# Fitting a nanobody to a bacterial calcium-binding protein

The site on this calcium-binding protein, from a Betaproteobacteria bacterium, poses a mixed chemical problem. Its helices present small side chains alongside glutamates, while nearby loops and strands offer backbone groups, aspartates and arginines. A binder has to cover that surface while compensating each polar group it takes away from water.

The target sequence: MQGLLEEMQQCKSVKACIDFALTDAYGEYEHASAWLTCIETMFGRFDRVRLMGEQVALQGFNLENELTVVVVCRKGKRRACIALDSVEFPDITPIEARWLKAWRKSSRGVA

The starting nanobody (VHH): QVQLVETGGGSVQAGDSLTLSCAASERIDDFYRMGWYRQVPGKEREPVAALNVEYGRKNYADSVEGRFTISRDNAKNTMYLRMSSLKPEDTAVYYCAARKWRGGGYATIYWGQGTQVTVSS

The two are predicted to dock like this:
């Protein structure tokens, strides 16, 4: 999926990120699917995230109820699906921060 | 045009194992994400397992975690779902799906025709 990440990295503003993500996506279910695609692509490089101050393993991303982007986290044998805005990605780049800001803005109904 | 064909469904007893196969008409690496869904008549199709192709990450529904395993064989363009410790609640039509990026953030989803899995008490 080399082309998608490269194109995401060319989005120079929060608005550009939202416009790119939602291209050809119609309605809330397709919007959620588009955000899963973008978030999983941009943040798939992380093996660990911080949850409530604690590092946990990142196993991946999914949609809860087809509408909510969640992060699948693991500590030992315990697994949990955590809302995306409840985890912290360590040492994110400015581009990555832009994409998280874009997702947050779009999720508040501003698209 | 992408085609996905599921095989391996059938009738088994509770506690048995089955492995489903999904043969794709093109390389697995052409997709960014593949997975399995299931549907009981009268209910919504639900996700069962997913594989991110680029990062190799696997995710499972809570109801199947620890019992089902998604895997792939790139040489055969085939994805698998190994289902163990089957329960009557696992009875459904199982669909494979593949997501292929086409531009923008939204990806085209291709579906197989489905294969029936029936688990008797």
């Amino acid at each position: 999926m080399q082309g998608l990440l490269e194109e995401m990295q060319q989005c120079k503003s929060v608005k550009a990120c939202i416009d790119f993500a939602l291209t050809d996506a119609y309605g809330e279910y397709e919007h959620a699917s588009a955000w899963l695609t973008c978030i999983e692509t941009m943040f798939g490089r992380f093996d660990r995230v911080r949850l409530m101050g604690e590092q946990v393993a990142l196993q991946g991303f999914n949609l809860e109820n087809e509408l909510t982007v969640v992060v699948v986290c693991r500590k030992g044998k315990r697994r949990a699906c955590i809302a995306l805005d409840s985890v912290e990605f360590p040492d994110i780049t400015p581009i990555e921060a832009r994409w998280l800001k874009a997702w947050r803005k779009s999720s508040r109904g501003v698209a | 045009q992408v085609q996905l064909v599921e095989t391996g469904g059938g009738s088994v007893q509770a506690g048995d194992s089955l492995t489903l196969s999904c043969a794709a008409s093109e390389r697995i690496d052409d997709f960014y994400r593949m997975g399995w869904y299931r549907q009981v008549p009268g209910k919504e199709r639900e996700p069962v397992a997913a594989l991110n192709v680029e990062y190799g990450r696997k995710n499972y529904a809570d109801s199947v975690e620890g019992r089902f395993t998604i895997s792939r064989d790139n040489a055969k363009n085939t994805m698998y779902l190994r289902m163990s410790s089957l329960k009557p609640e696992d009875t459904a039509v199982y669909y494979c799906a593949a997501r292929k990026w086409r531009g923008g953030g939204y990806a085209t989803i291709y579906w197989g025709q489905g294969t029936q899995v029936t688990v008797s008490s």

All structures and outcomes here are computed predictions, and none has been confirmed by experiment. Residues are numbered sequentially along each chain, without an antibody numbering scheme. Each mutant is made from, and compared with, the best design so far, which I call the template.

## Y106F

Binder Y106, in CDR3, rests against target A25, E30 and S33. Relative to the template, Y106F makes the predicted interaction neither appreciably stronger nor weaker, so the template stays.

F106 keeps target A25 and E30 but loses S33, while binder N59 picks up target V72. The hydroxyl seems to add little in this setting.

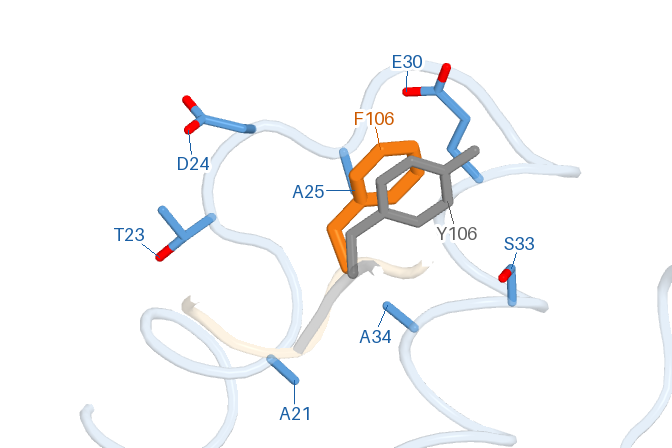
Y106F near target A25, E30 and S33, with the old side chain in gray, the new one in orange and target residues in blue. Dashes in these pictures mark polar contacts in a single prediction; a bond that most other predictions lack is treated as absent in the text.

## Y106A

Y106A removes the whole ring that lies against target A25, E30 and S33. This mutant's predicted binding parallels the template's, and tyrosine stays.

A106 only grazes target A21 and T23. Apparently the ring contributes little net benefit in the starting design, despite its visible contacts.

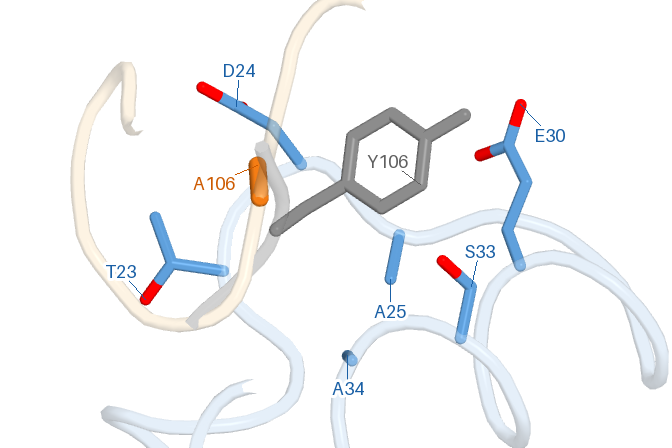
Y106A beside target T23, A25, E30 and S33.

## G103R

Binder G103, also in CDR3, has no persistent contact with the target. The model says G103R strengthens the interface, and this mutant becomes the template.

R103 forms a salt bridge with target D24. The likely benefit is reach: a long, positive side chain can meet an acidic loop residue that glycine leaves unused.

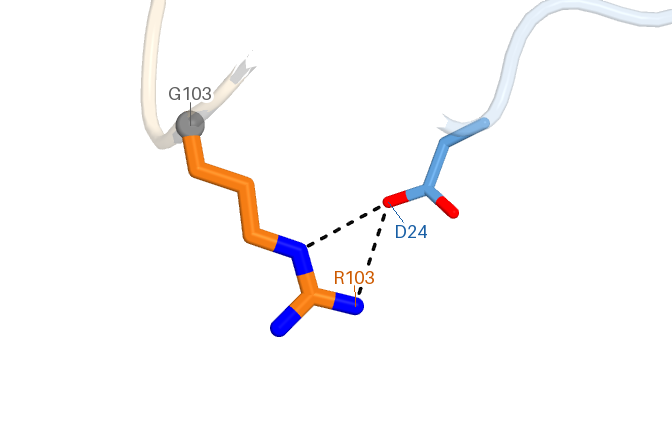
G103R with target D24.

## Y106F with R103 present

Y106F again removes the hydroxyl from the ring against target A25, E30 and S33. If it goes ahead, the template is expected to be the better binder by far, so it is dropped.

The mutant has no reliable predicted pose, and contacts cannot explain the result. Since the same mutation is neutral with G103, its effect seems to depend on the rest of the loop.

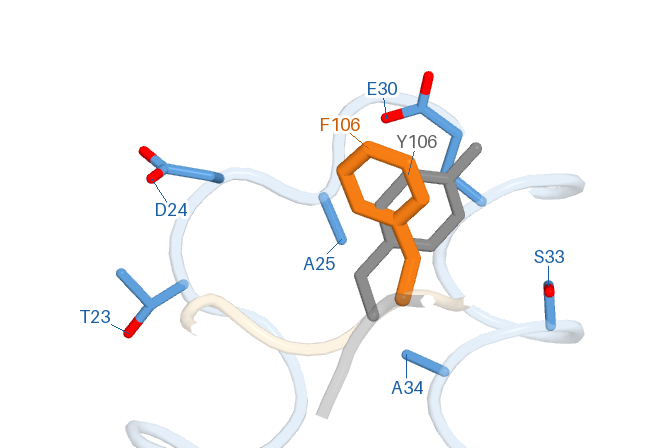
Y106F among target D24, A25, E30 and S33.

## Y32L+N52R+R57K

In CDR1, Y32 lies against target M1 and T37 and hydrogen-bonds to T37. In CDR2, N52 touches and hydrogen-bonds to target E40, while R57 bonds to the target backbone at G44, F46 and L58 and pairs with D47. Predicted binding after Y32L+N52R+R57K is sharply reduced, and the template stays.

No trustworthy pose emerges. Arginine may be too large for position 52, but the three mutations cannot be judged separately here.

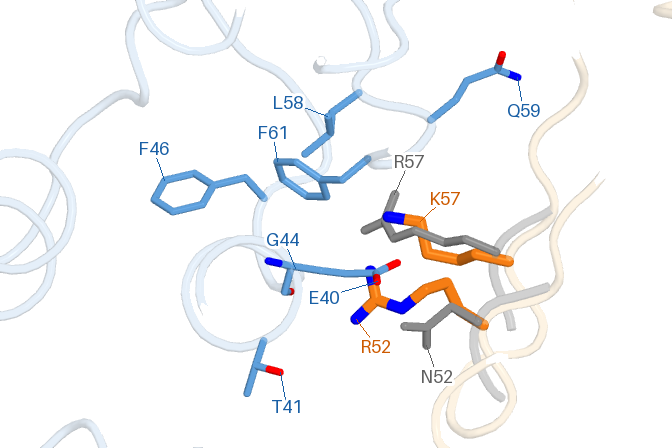
R57K and N52R, laid onto the template's pose, near target E40, G44, F46 and L58.

## G105A

Binder G105, in CDR3, makes backbone-to-backbone hydrogen bonds with target F20 and A21. The computed verdict on G105A is that it is probably a much worse binder, so it is not adopted.

The model cannot place this mutant with confidence. Glycine allows close backbone approaches and unusual angles, and a methyl group may not fit the loop as this template arranges it.

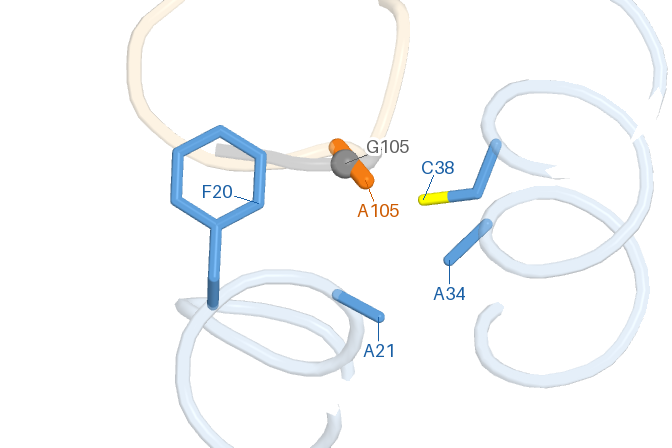
G105A near target F20, A21, A34 and C38.

## G104F

The neighboring binder G104 lightly brushes target L4, F20 and T23. Relative to the template, G104F makes the predicted interaction far weaker, and glycine stays.

There is no dependable pose to inspect. The ring may lack room, or CDR3 may need glycine's flexibility to turn here.

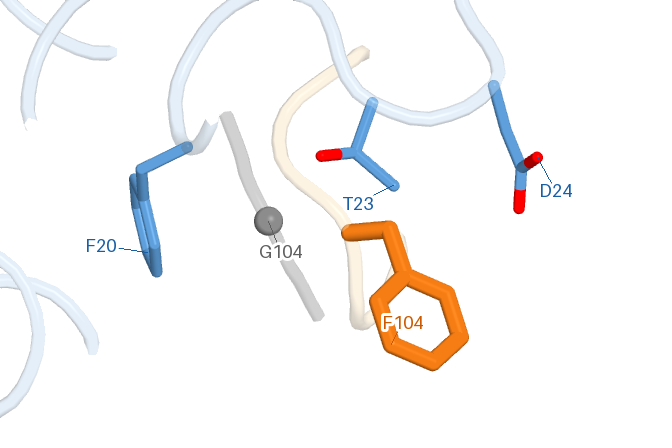
G104F beside target F20, T23 and D24.

## Y32R

Y32R puts a positive side chain where the binder's tyrosine covers target M1 and T37 and hydrogen-bonds to T37. The mutant's predicted binding falls far short of the template's, and it is discarded.

Its placement is uncertain. One plausible reading is that charge suits the methionine and threonine surface poorly, even with target E40 nearby.

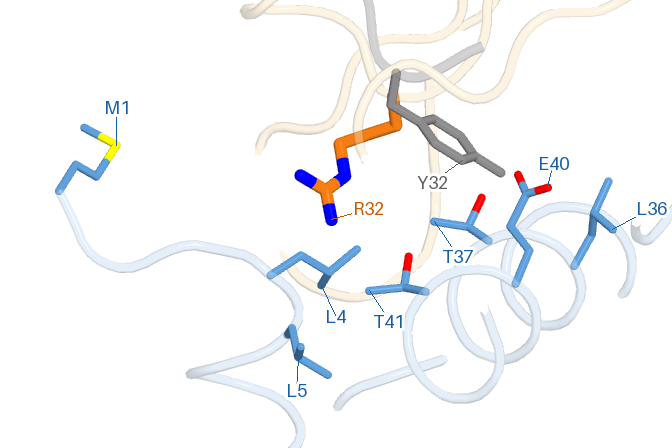
Y32R near target M1, T37 and E40.

## R57K+W101V+G105A

Binder R57 bonds to the target backbone at G44, F46 and L58 and pairs with D47. In CDR3, W101 leans on target G3, L4 and E7, and G105 bonds to the backbone of target F20 and A21. The model says R57K+W101V+G105A strengthens the interface, and all three mutations enter the template.

K57 keeps target G44, F46 and D47, while V101 only skims target L4 and T37. A105 now nestles against target A21, A34 and T37, with a backbone hydrogen bond to T37. Binder Y32 gains packing against target E40 but loses its bond to T37. Binder E65 stops packing against target R79, and binder R99 loses its bond to target S33.

G105A alone is strongly unfavorable in the model, so its partners matter. Removing the bulky tryptophan may let CDR3 settle differently, though no mutant isolates that effect.

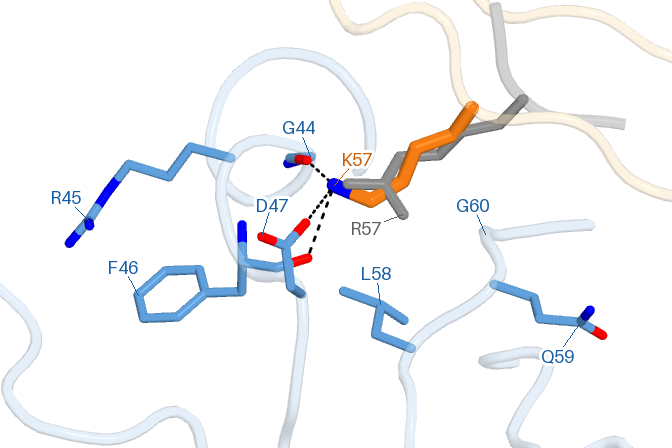
R57K with target G44, R45, F46, D47 and L58.

## E54L

Binder E54, in CDR2, makes only glancing contact with target M1. With E54L in place, the template is predicted to be outperformed, so the mutation is carried forward.

L54 lightly touches target M1, Q2 and T41, which hardly explains the gain. Leucine may be cheaper to take out of water, or losing a negative charge may help near an acidic surface.

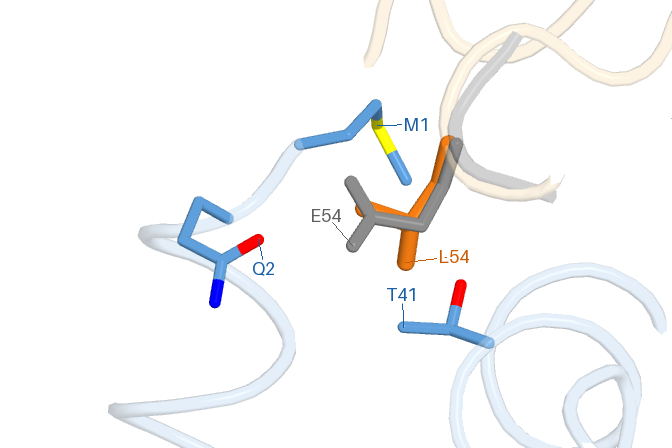
E54L beside target M1, Q2 and T41.

## N52S

Binder N52 hydrogen-bonds to target E40. Predicted binding after N52S is reduced, and asparagine stays.

S52 scarcely reaches target E40. Serine can donate a hydrogen bond, but it is probably too short to do so from here.

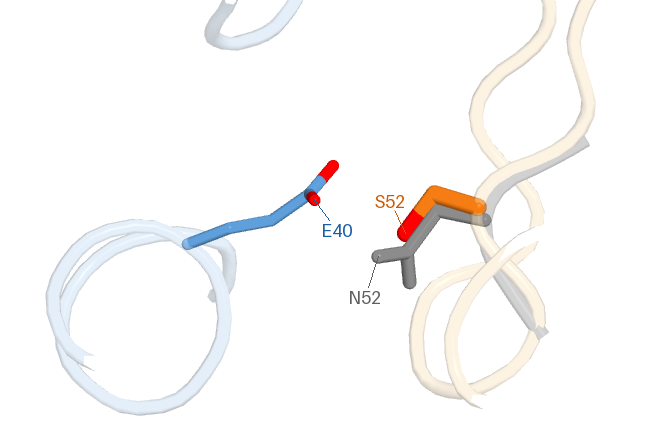
N52S with target E40.

## Y106F with V101 and A105 present

In the current template, binder Y106 lies against target E30 and S33. The computed verdict on Y106F is that it is probably a neutral change, and the template stays.

F106 keeps the same partners, which suggests that the ring can supply this packing without its hydroxyl.

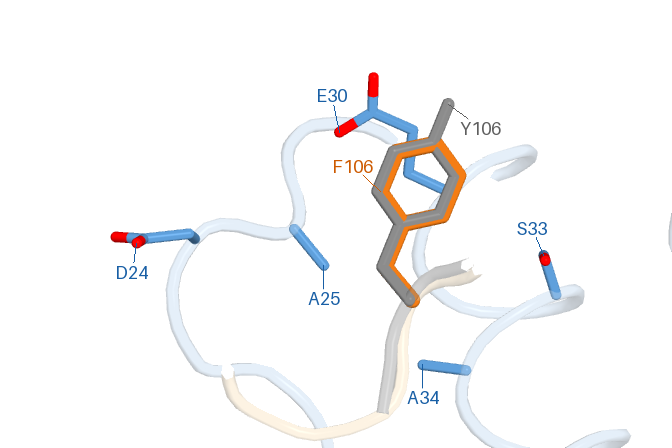
Y106F near target E30, S33 and A34.

## Y32I+L54M+Y106F

Binder Y32 now contacts target M1, T37 and E40 and hydrogen-bonds to E40. L54 brushes target M1, Q2 and T41, and Y106 rests on target E30 and S33. Relative to the template, Y32I+L54M+Y106F makes the modelled interaction much weaker, and none of it is kept.

I32 retains target M1 and T37 but loses E40, M54 settles against target M1, Q2 and L5, and F106 keeps only target E30. Binder R99 regains its bond to target S33, while binder N59 loses its bond to the backbone of target Q59. Isoleucine's branching near the backbone may fit poorly, but the cause is not isolated.

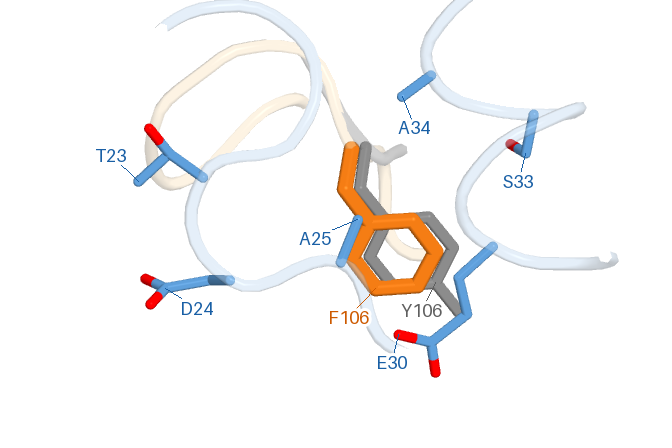
Y106F beside target A25, E30 and S33.

## Y32L+N52M+T108S

Binder Y32 covers target M1, T37 and E40, and both it and N52 hydrogen-bond to that glutamate. T108, in CDR3, has no lasting target contact. In the prediction, Y32L+N52M+T108S underperforms the template by a wide margin and is set aside.

L32 contacts target M1 and E40, M52 grazes target E40 and G44, and S108 remains unengaged. Binder D62, V101 and R103 gain contacts with target R74, T37 and F20, respectively. However, binder R33 and N59 lose their bonds to the target backbone, and Y55 loses its packing against target T41. Stripping polar partners from target E40 while still covering it may contribute to the loss.

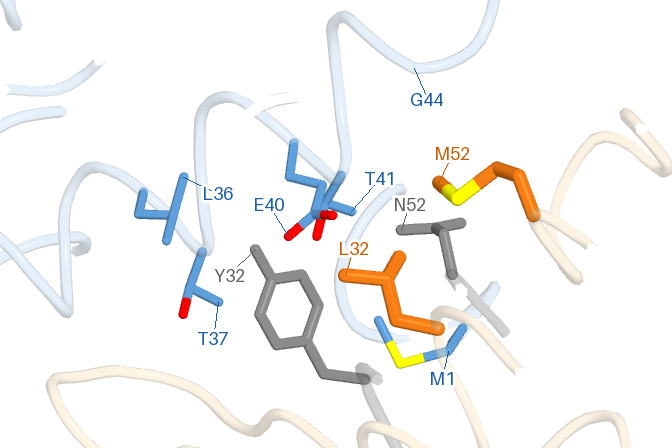
Y32L and N52M near target M1, T37, E40 and G44.

## R33I

Binder R33, in CDR1, forms a salt bridge with target E40 and bonds to the backbone of target F61. The model says R33I greatly weakens the interface, so arginine stays.

I33 hardly meets target E40, and binder N52 loses its bond to that residue too. A new salt bridge between binder D62 and target R74 does not make up the difference. Arginine probably anchors this polar cluster in a way that a short hydrocarbon cannot.

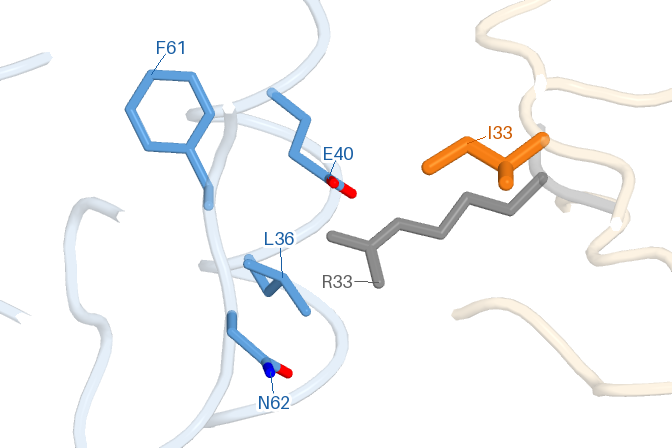
R33I with target L36, E40, F61 and N62.

## Y32E

Y32E replaces the binder ring that covers target M1, T37 and E40 and donates a hydrogen bond to E40. If it goes ahead, the template is expected to remain the better binder, so it is not taken up.

E32 keeps target M1 but puts its negative charge close to target E40, making repulsion a likely cost. Elsewhere, binder R99 gains hydrogen bonds to target S33 and T37, and binder E65 loses its salt bridge with target R74.

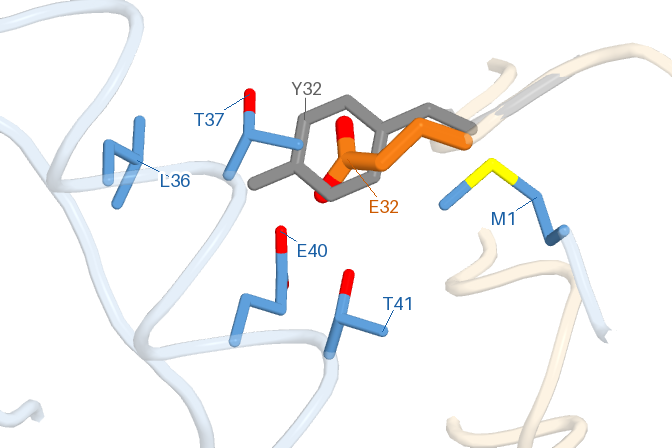
Y32E near target M1, T37 and E40.

## F31M+Y32L+Y106F

Binder F31, in CDR1, just brushes target M1. Y32 covers target M1, T37 and E40 and bonds to E40, and Y106 rests on target E30 and S33. Predicted binding after F31M+Y32L+Y106F is improved, and this mutant becomes the template.

M31 still only brushes target M1, L32 lies against target M1 and T37, and F106 keeps target E30 and S33. Binder K57 gains packing and a backbone bond with target R45, and binder N59 packs against target Q59. Binder N52 loses its bond to target E40, Y55 its packing against target T41, and R103 its salt bridge with target D24.

These exchanges do not clearly explain the gain. Y32L and Y106F also occur in mutants predicted to be far worse, so the credit belongs to the combination.

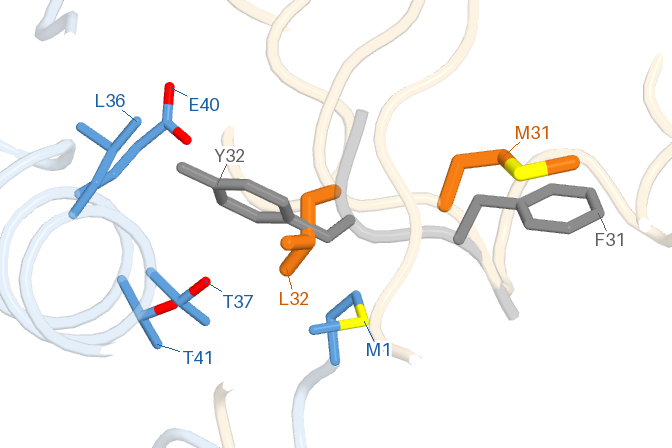
Y32L and F31M beside target M1, T37 and E40.

## What the target asks of a binder

The best design overall is F31M+Y32L+E54L+R57K+W101V+G103R+G105A+Y106F. It is predicted to bind far better than the starting nanobody, and its interface is modelled with confidence.

Its sequence: QVQLVETGGGSVQAGDSLTLSCAASERIDDMLRMGWYRQVPGKEREPVAALNVLYGKKNYADSVEGRFTISRDNAKNTMYLRMSSLKPEDTAVYYCAARKVRRGAFATIYWGQGTQVTVSS

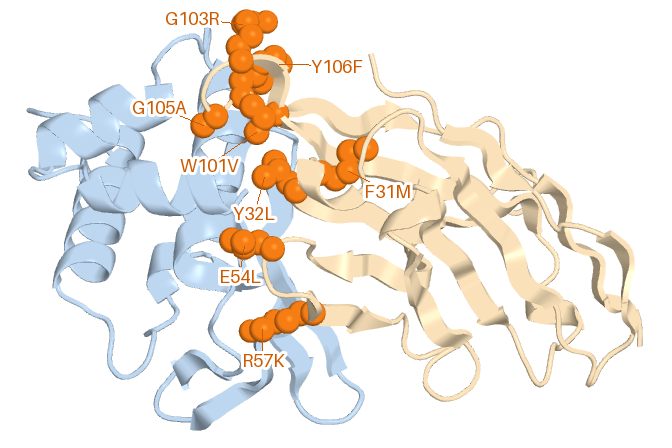
The whole final complex, with the target in pale blue, the binder in pale orange and side chains that differ from the start as orange spheres.

The predictions favor positive side chains facing the target's acids. Binder R33, at target E40 and the F61 backbone, has direct support from a single mutation. So does R103, which ends up paired with target E30 and bonded to the backbone of D24. At binder position 57, either arginine or lysine reaches target D47 and the adjoining backbone. Framework D62 and E65 meet the target's basic patch at R74 and R79, although neither is tested by mutation.

Near the target's N-terminus, the predictions favor uncharged packing, with leucine at binder position 54 and tyrosine or, in the right combination, leucine at 32. Along the target helix from E30 to T37, the final binder uses hydrogen bonds from R99, an aromatic ring at 106 and alanine at 105, the last favored only alongside R57K+W101V. Asparagine is preferred to serine at binder position 52.

On the binder, the predictions argue against either charge at 32, isoleucine at 33 and a bulky ring at 104. They also favor rechecking a mutation whenever its surroundings change, since G105A and Y106F each fare very differently depending on the residues that accompany them.